Scientist: The target is small ribosomal subunit protein uS15: MITQEEQQKIIDRFGNGPNDTGTPEVQIAIFTKRIEHLTEHLEDHPNDNSTRQGLLDLVGKRRRLLNYLQENEIERYRTIRDELELRK

The starting design is a 92-residue minibinder: SKEFEKLLNEFLSVKDVSSASPEGVKKYVKFLISKEMKKMIKKFEDMLEADRLAKLVEKLKKAEKNGASEKEIKFAITRLLIILQVVIKASQ

A model of the two together, with the target as the first chain:
Amino acid sequence: MITQEEQQKIIDRFGNGPNDTGTPEVQIAIFTKRIEHLTEHLEDHPNDNSTRQGLLDLVGKRRRLLNYLQENEIERYRTIRDELELRK
Amino acid sequence: SKEFEKLLNEFLSVKDVSSASPEGVKKYVKFLISKEMKKMIKKFEDMLEADRLAKLVEKLKKAEKNGASEKEIKFAITRLLIILQVVIKASQ
Repeated sequence: MITQEEQQKIIDRFGNGPNDTGTPEVQIAIFTKRIEHLTEHLEDHPNDNSTRQGLLDLVGKRRRLLNYLQENEIERYRTIRDELELRK
Repeated sequence: SKEFEKLLNEFLSVKDVSSASPEGVKKYVKFLISKEMKKMIKKFEDMLEADRLAKLVEKLKKAEKNGASEKEIKFAITRLLIILQVVIKASQ
């Protein structure tokens, strides 16, 4: 579960203002943190199938936003990939 | 190969490894430690998820070699299934 403090740090770092939750970089960062949390949860609870489906849905959502940046805003794509340590 | 791709798709669709037969468990272990799986993981080695996948395959190899229980093997297979699903989804 991402806290409101964690979310605000993401908005401060990647957003265009203090309430910016719509910028692709903010959304990608939020999804990345949630993916990390769910993956850790599933290592201890591997039969939690509804959580596994939610994890895979988030991975798909993040991939679509990354594809959008890669196709339309290549420098932003490279920046968020590097900031979040996502690989090529 | 066609056989590897068919087994990959079958494995990715598994909902519950704990209910697999002993023959099914052996099939999944052979698939996961295969040369084809190693080649596939190598293609994704720049991804953090793929690094974890490679480490889990190595743990499975050691567990089988050391005679780990069927329960331990099923648990390892389940962890590999989750990470493999993440890697495949992230690469699409």

How does it sit?

Colleague: Mainly on its fifth helix. Binder F75, T78 and I82 gather around target P46, while binder Q85, V86, K89 and A90 follow the target helix from L55 to R63. From the fourth helix, binder E49 and R52 form salt bridges with target R62 and E43, respectively. All structures and effects on binding here are computed by a model, not measured.

Scientist: What does K89->R do?

Colleague: It ranks about the same, so the parent sequence, our best so far, stays. Both side chains rest on target V59 and G60, though arginine also comes near the similarly charged target R64.

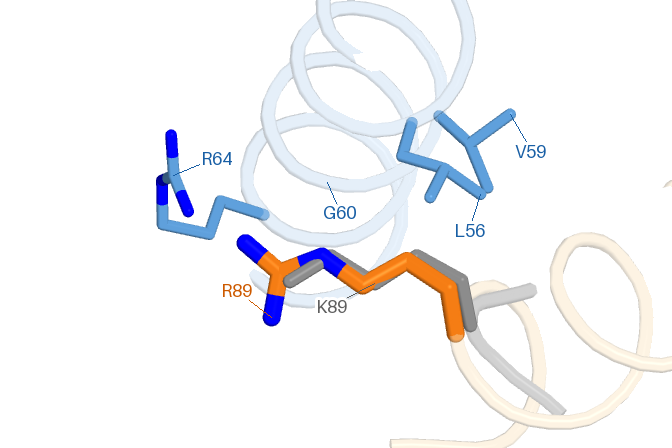
K89->R, with the old side chain gray, the new one orange, and target L56, V59, G60 and R64 blue. Dashes in these pictures mark polar contacts in a single prediction; some don't hold up in repeat predictions, and the text doesn't count them.

Scientist: And D16->Q?

Colleague: The ranking hardly moves. Neither residue at this loop position holds a lasting contact with the target, and a new contact between binder L48 and target K88 brings no evident benefit.

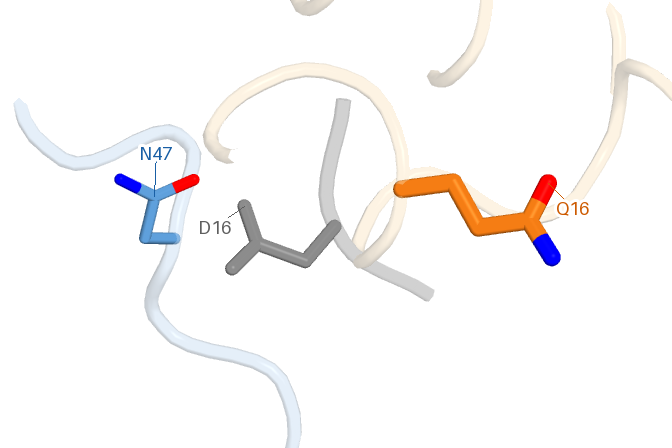
D16->Q, shown with target N47.

Scientist: What about nearby S18->D?

Colleague: This design is expected to be a stronger binder and becomes the parent sequence. Serine has no stable partner, whereas aspartate hydrogen-bonds to target N47. A carboxylate is a good acceptor for an asparagine amide, so it may anchor the binder's loop.

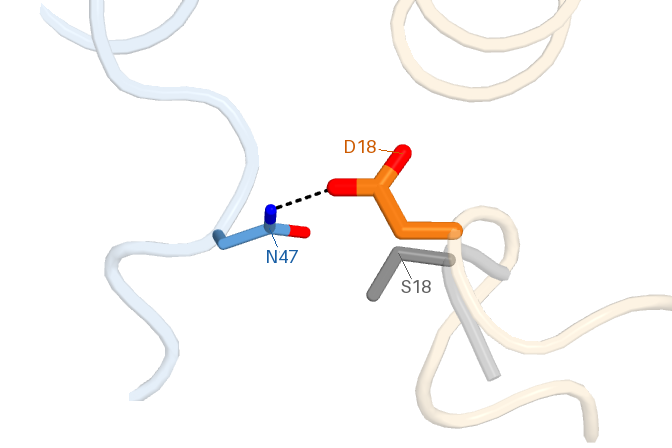
S18->D beside target N47.

Scientist: How does K89->Y fare?

Colleague: It ranks worse. Tyrosine lies against target L56 instead of V59 and G60, and binder E45 loses its backbone hydrogen bond to target K88. Since arginine is tolerated, a slender, flexible chain may fit here better than a ring.

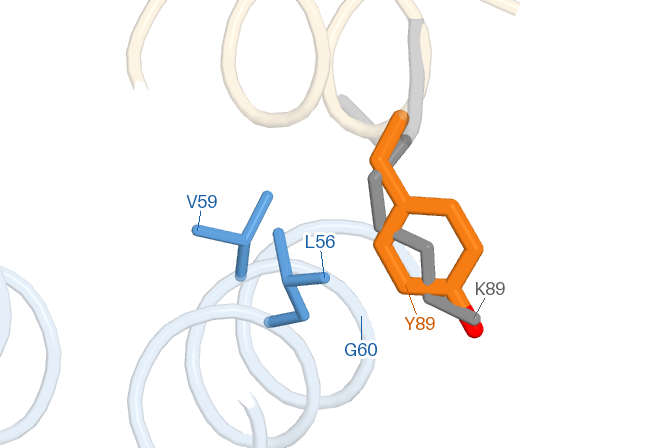
K89->Y with target L56, V59 and G60.

Scientist: And Q85->M?

Colleague: By the model, it is less likely to bind. Glutamine rests on target L56, but methionine turns to target R52. Binder D18 also lets go of target N47, and binder F75 of target P46, suggesting that the disturbance spreads.

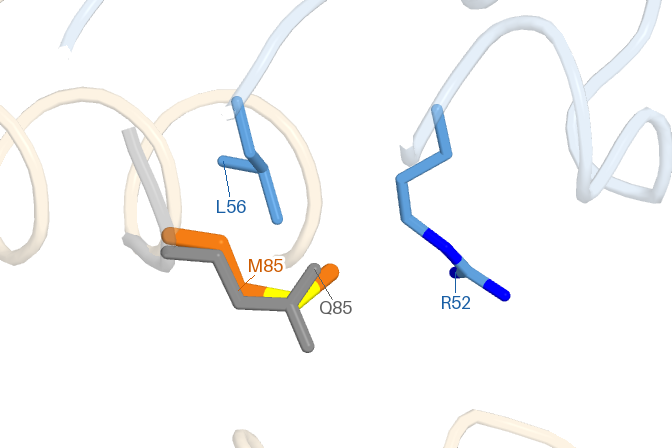
Q85->M with target R52 and L56.

Scientist: What happens with F75->W?

Colleague: It comes out level with the parent sequence. Either ring covers target P46, so the larger one seems to add nothing useful.

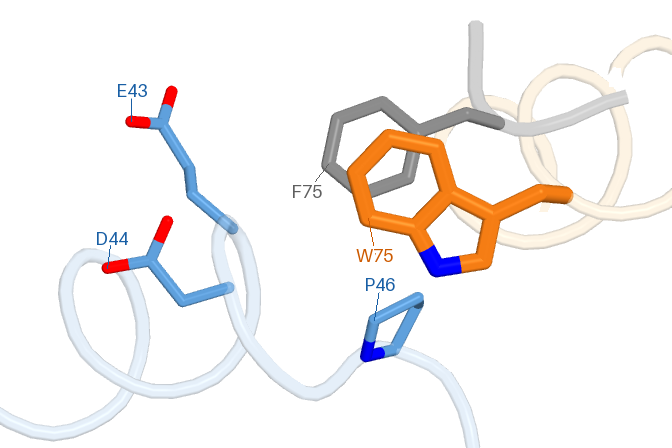
F75->W with target E43, D44 and P46.

Scientist: And I83->P?

Colleague: That design ranks far worse. Isoleucine only grazes target T39, yet with proline the model cannot place the binder confidently. Proline lacks the amide hydrogen a helix needs, so it probably disrupts the main binding helix.

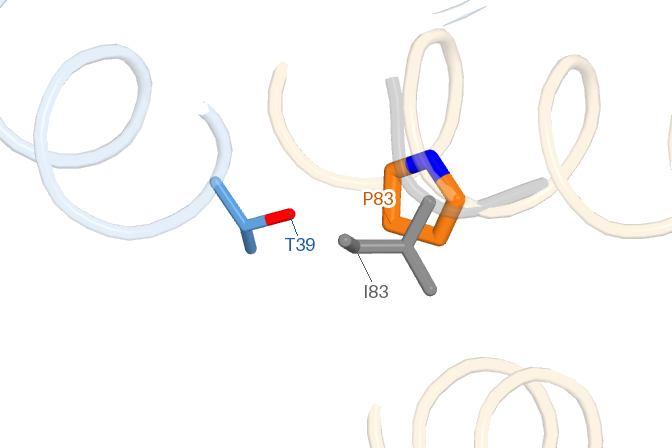
I83->P near target T39.

Scientist: What does E45->F do?

Colleague: A weaker binder is expected. Glutamate's backbone hydrogen bond to target K88 disappears, phenylalanine finds no lasting partner, and binder D18 loses target N47. The hydrophobic ring may shift how this loop sits.

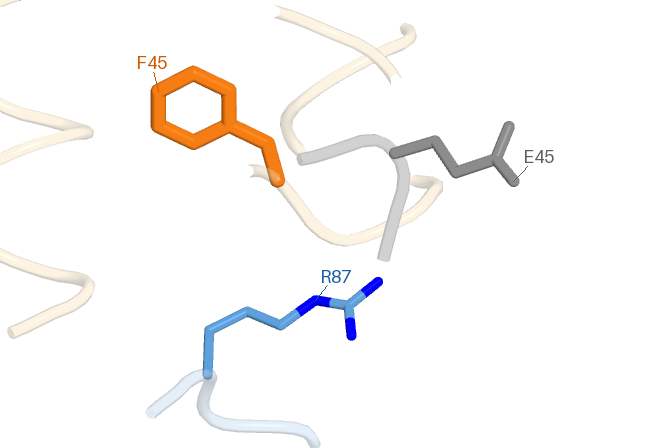
E45->F with target R87, the old binder overlaid on the new pose.

Scientist: How about T78->A?

Colleague: It ranks far better and joins D18 in the parent sequence. Alanine touches target P46, as threonine does, but neighbouring binder R79 now forms a salt bridge with target D44 and a hydrogen bond to the backbone of target E43. Trimming the branched side chain plausibly lets the helix settle where its arginine can reach that acidic patch.

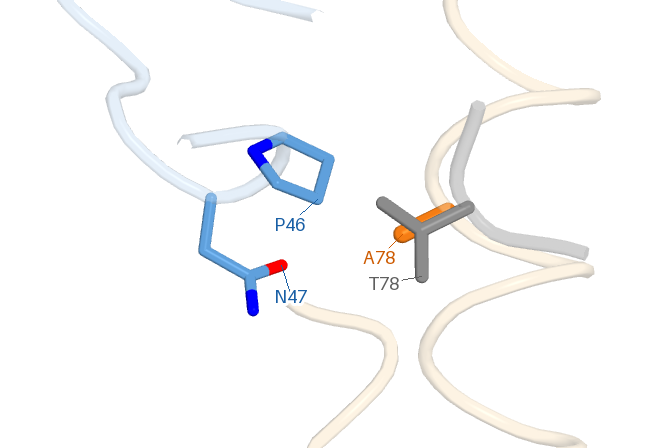
T78->A with target P46 and N47.

Scientist: And A90->D?

Colleague: The model finds it more likely to bind, so this change is carried forward. Alanine offers only a backbone hydrogen bond to target R63. Aspartate keeps that, touches target V59 and forms salt bridges with target R62 and R63, a charge match that probably explains the gain. Elsewhere, binder K15, L48 and R52 engage target R52, L86 and E43, respectively, while binder E49 releases target R62 and binder D51 stops resting on target K88.

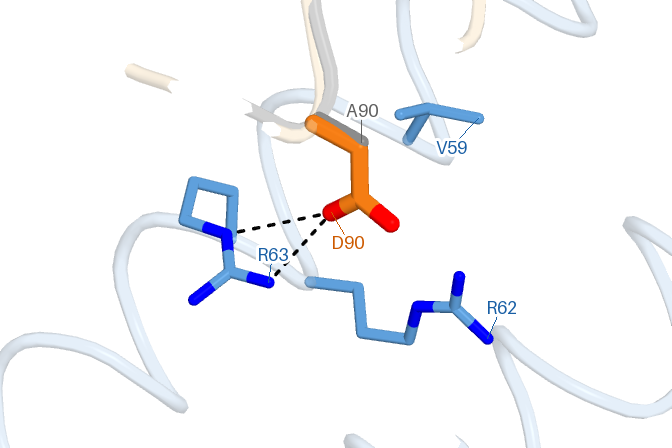
A90->D with target V59, R62 and R63.

Scientist: What comes of V86->R?

Colleague: It is expected to be a far weaker binder. Valine sits against target L55, whereas arginine merely brushes target T39, L56 and V59, and binder L48 leaves target L86. A long, charged side chain seems poorly suited to this hydrophobic spot.

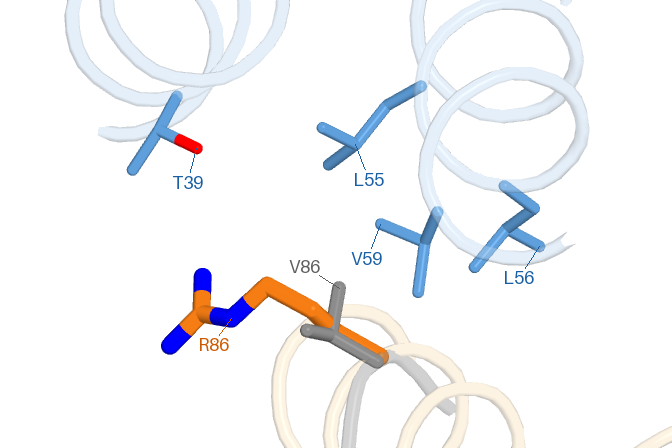
V86->R among target T39, L55, L56 and V59.

Scientist: And D46->Y?

Colleague: The ranking is essentially unchanged, and aspartate stays. Tyrosine gives up the salt bridge with target R87 but keeps the hydrogen bond between its backbone and that of target K88. The charge appears dispensable.

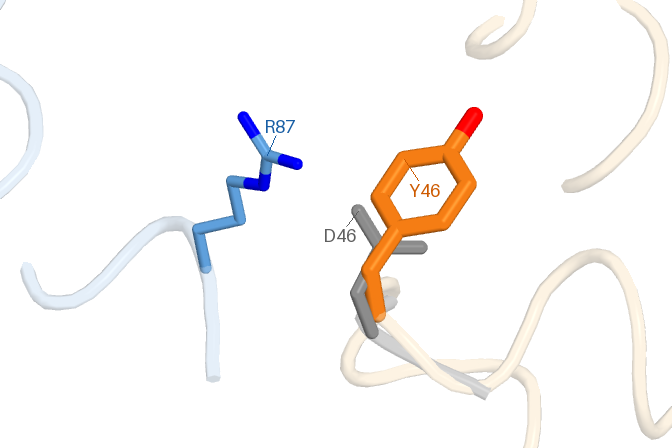
D46->Y beside target R87.

Scientist: What about I82->L?

Colleague: It ranks worse. Isoleucine touches target L42, P46 and R52, and leucine misses the proline. Hydrogen bonds from binder Q85 to target R52 and from the backbone of binder Q92 to target N67 also go. The two side chains are the same size, so where they branch probably matters.

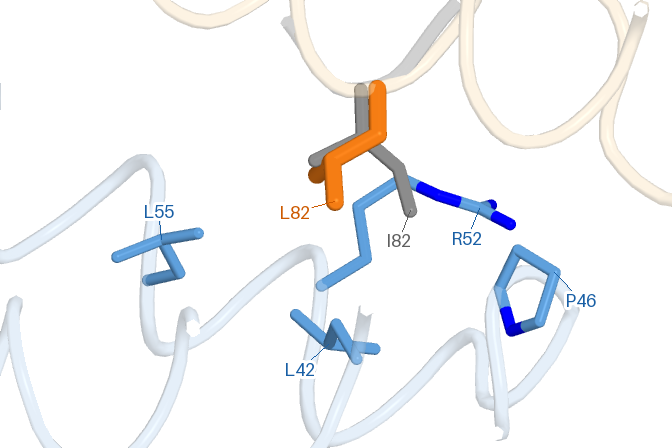
I82->L among target L42, P46, R52 and L55.

Scientist: How does F75->Y compare?

Colleague: It is about as likely to bind, by the model, and is not kept. Phenylalanine now contacts target D44 as well as P46. Tyrosine retains only the proline contact, which is apparently enough.

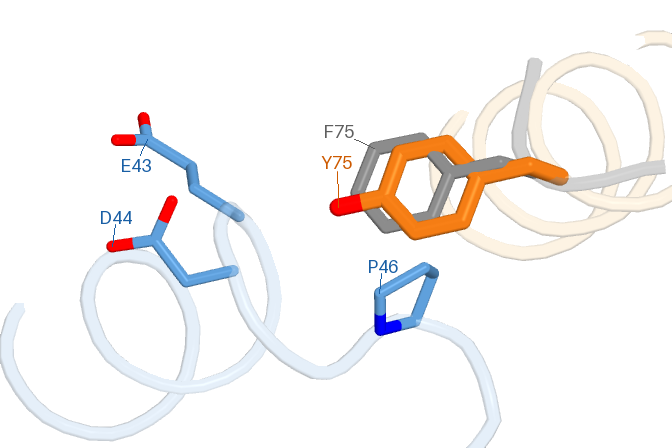
F75->Y with target E43, D44 and P46.

Scientist: And the binder's R52->L?

Colleague: It ranks alongside the parent sequence, which stays. Leucine loses the salt bridge with target E43 and finds no replacement. Binder R79 loses its hydrogen bond to that residue's backbone, and binder L48 leaves target L86. However, binder D90 gains a salt bridge and a backbone hydrogen bond with target R87, which may compensate.

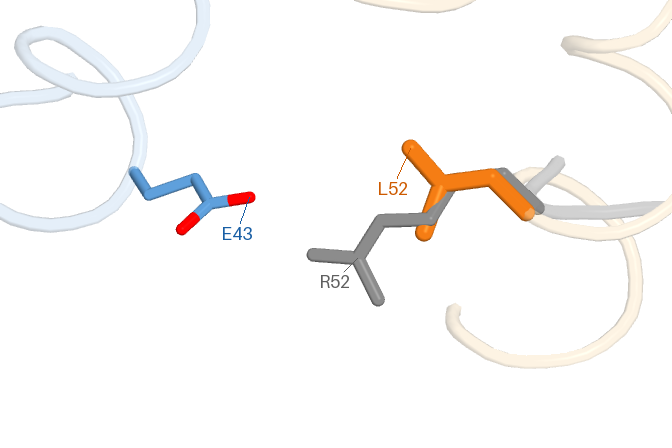
Binder R52->L beside target E43.

Scientist: What does F75->K do?

Colleague: This design is expected to be a weaker binder. Where the ring lies on target D44 and P46, lysine only skims target E43 and P46. Binder K15 and Q92 also lose their backbone hydrogen bonds to target R52 and N67. With tryptophan and tyrosine both tolerated, an aromatic face on the proline seems more useful than a positive charge, despite the acids nearby.

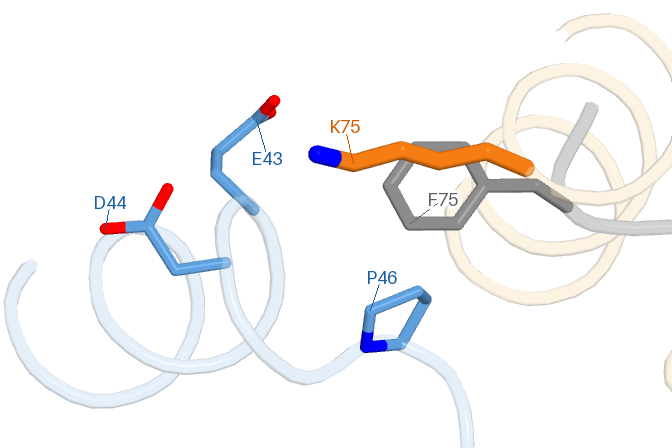
F75->K with target E43, D44 and P46.

Scientist: And L48->Q?

Colleague: There is no real difference in rank, so leucine stays. It spans target L86, R87 and K88, while glutamine touches only the first of these. Binder E45 and D51 switch from target K88 to R87, and binder K15 loses its bond to target R52. The target's tail seems to accept several arrangements.

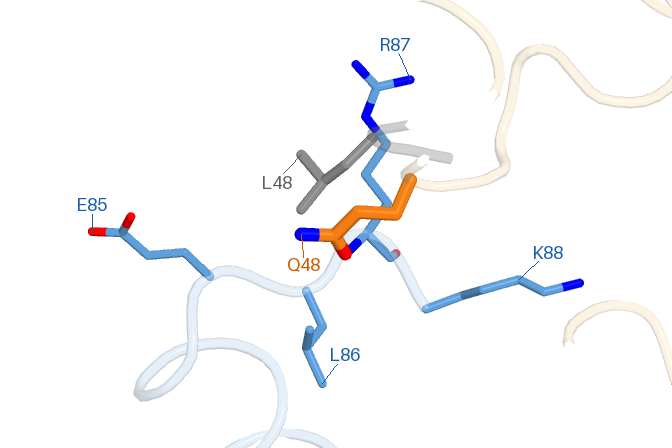
L48->Q with target E85, L86, R87 and K88.

Scientist: What about D90->K?

Colleague: It is far less likely to bind, according to the model. Aspartate's salt bridges with target R62 and R63 vanish, along with its other contacts, and lysine puts a positive charge near target R62. Repulsion probably adds to the loss. Binder E45 and D51 also part from target K88, and binder L48 from target L86.

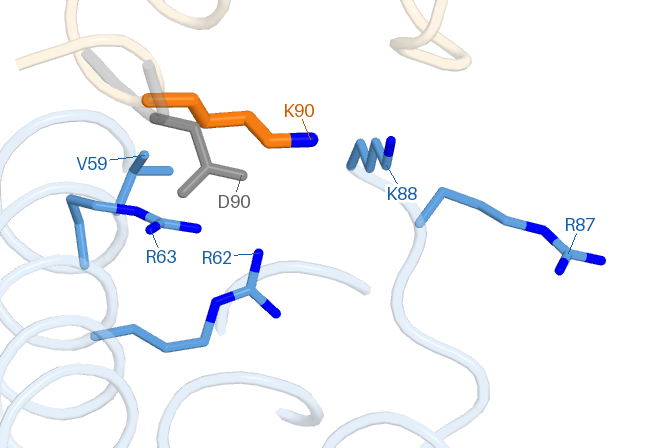
D90->K with target V59, R62, R63, R87 and K88.

Scientist: Which design is best overall?

Colleague: The one carrying S18->D/T78->A/A90->D, which ranks far better than the start and has a confidently predicted interface: SKEFEKLLNEFLSVKDVDSASPEGVKKYVKFLISKEMKKMIKKFEDMLEADRLAKLVEKLKKAEKNGASEKEIKFAIARLLIILQVVIKDSQ

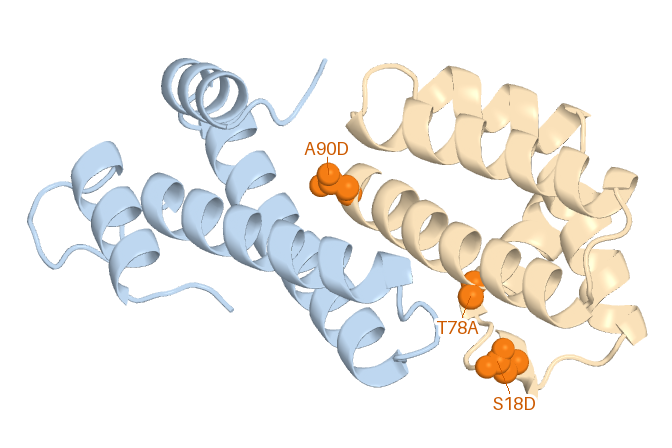
The final complex, with the target pale blue, the binder pale orange, and side chains that differ from the start as orange spheres.

Scientist: So what does this target want from a binder?

Colleague: The predictions favor a helix with a close-fitting hydrophobic middle and complementary charges on either side. In the middle, binder I82 fits among target L42, P46 and R52, and binder V86 meets target L55. On one side, an aromatic ring at binder position 75 and a small alanine at 78 cover target P46, with binder R79 reaching target E43 and D44. On the other, binder D90 pairs with target R62 and R63. Outside the helix, they favor a hydrogen-bond acceptor at binder position 18 for target N47, while binder positions 46, 48 and 52 each tolerate the substitution tried.

In the binder, the predictions weigh most heavily against proline at 83, arginine at 86 and lysine at 90. They also prefer glutamate to phenylalanine at 45, a ring to lysine at 75, isoleucine to leucine at 82, glutamine to methionine at 85, and lysine or arginine to tyrosine at 89.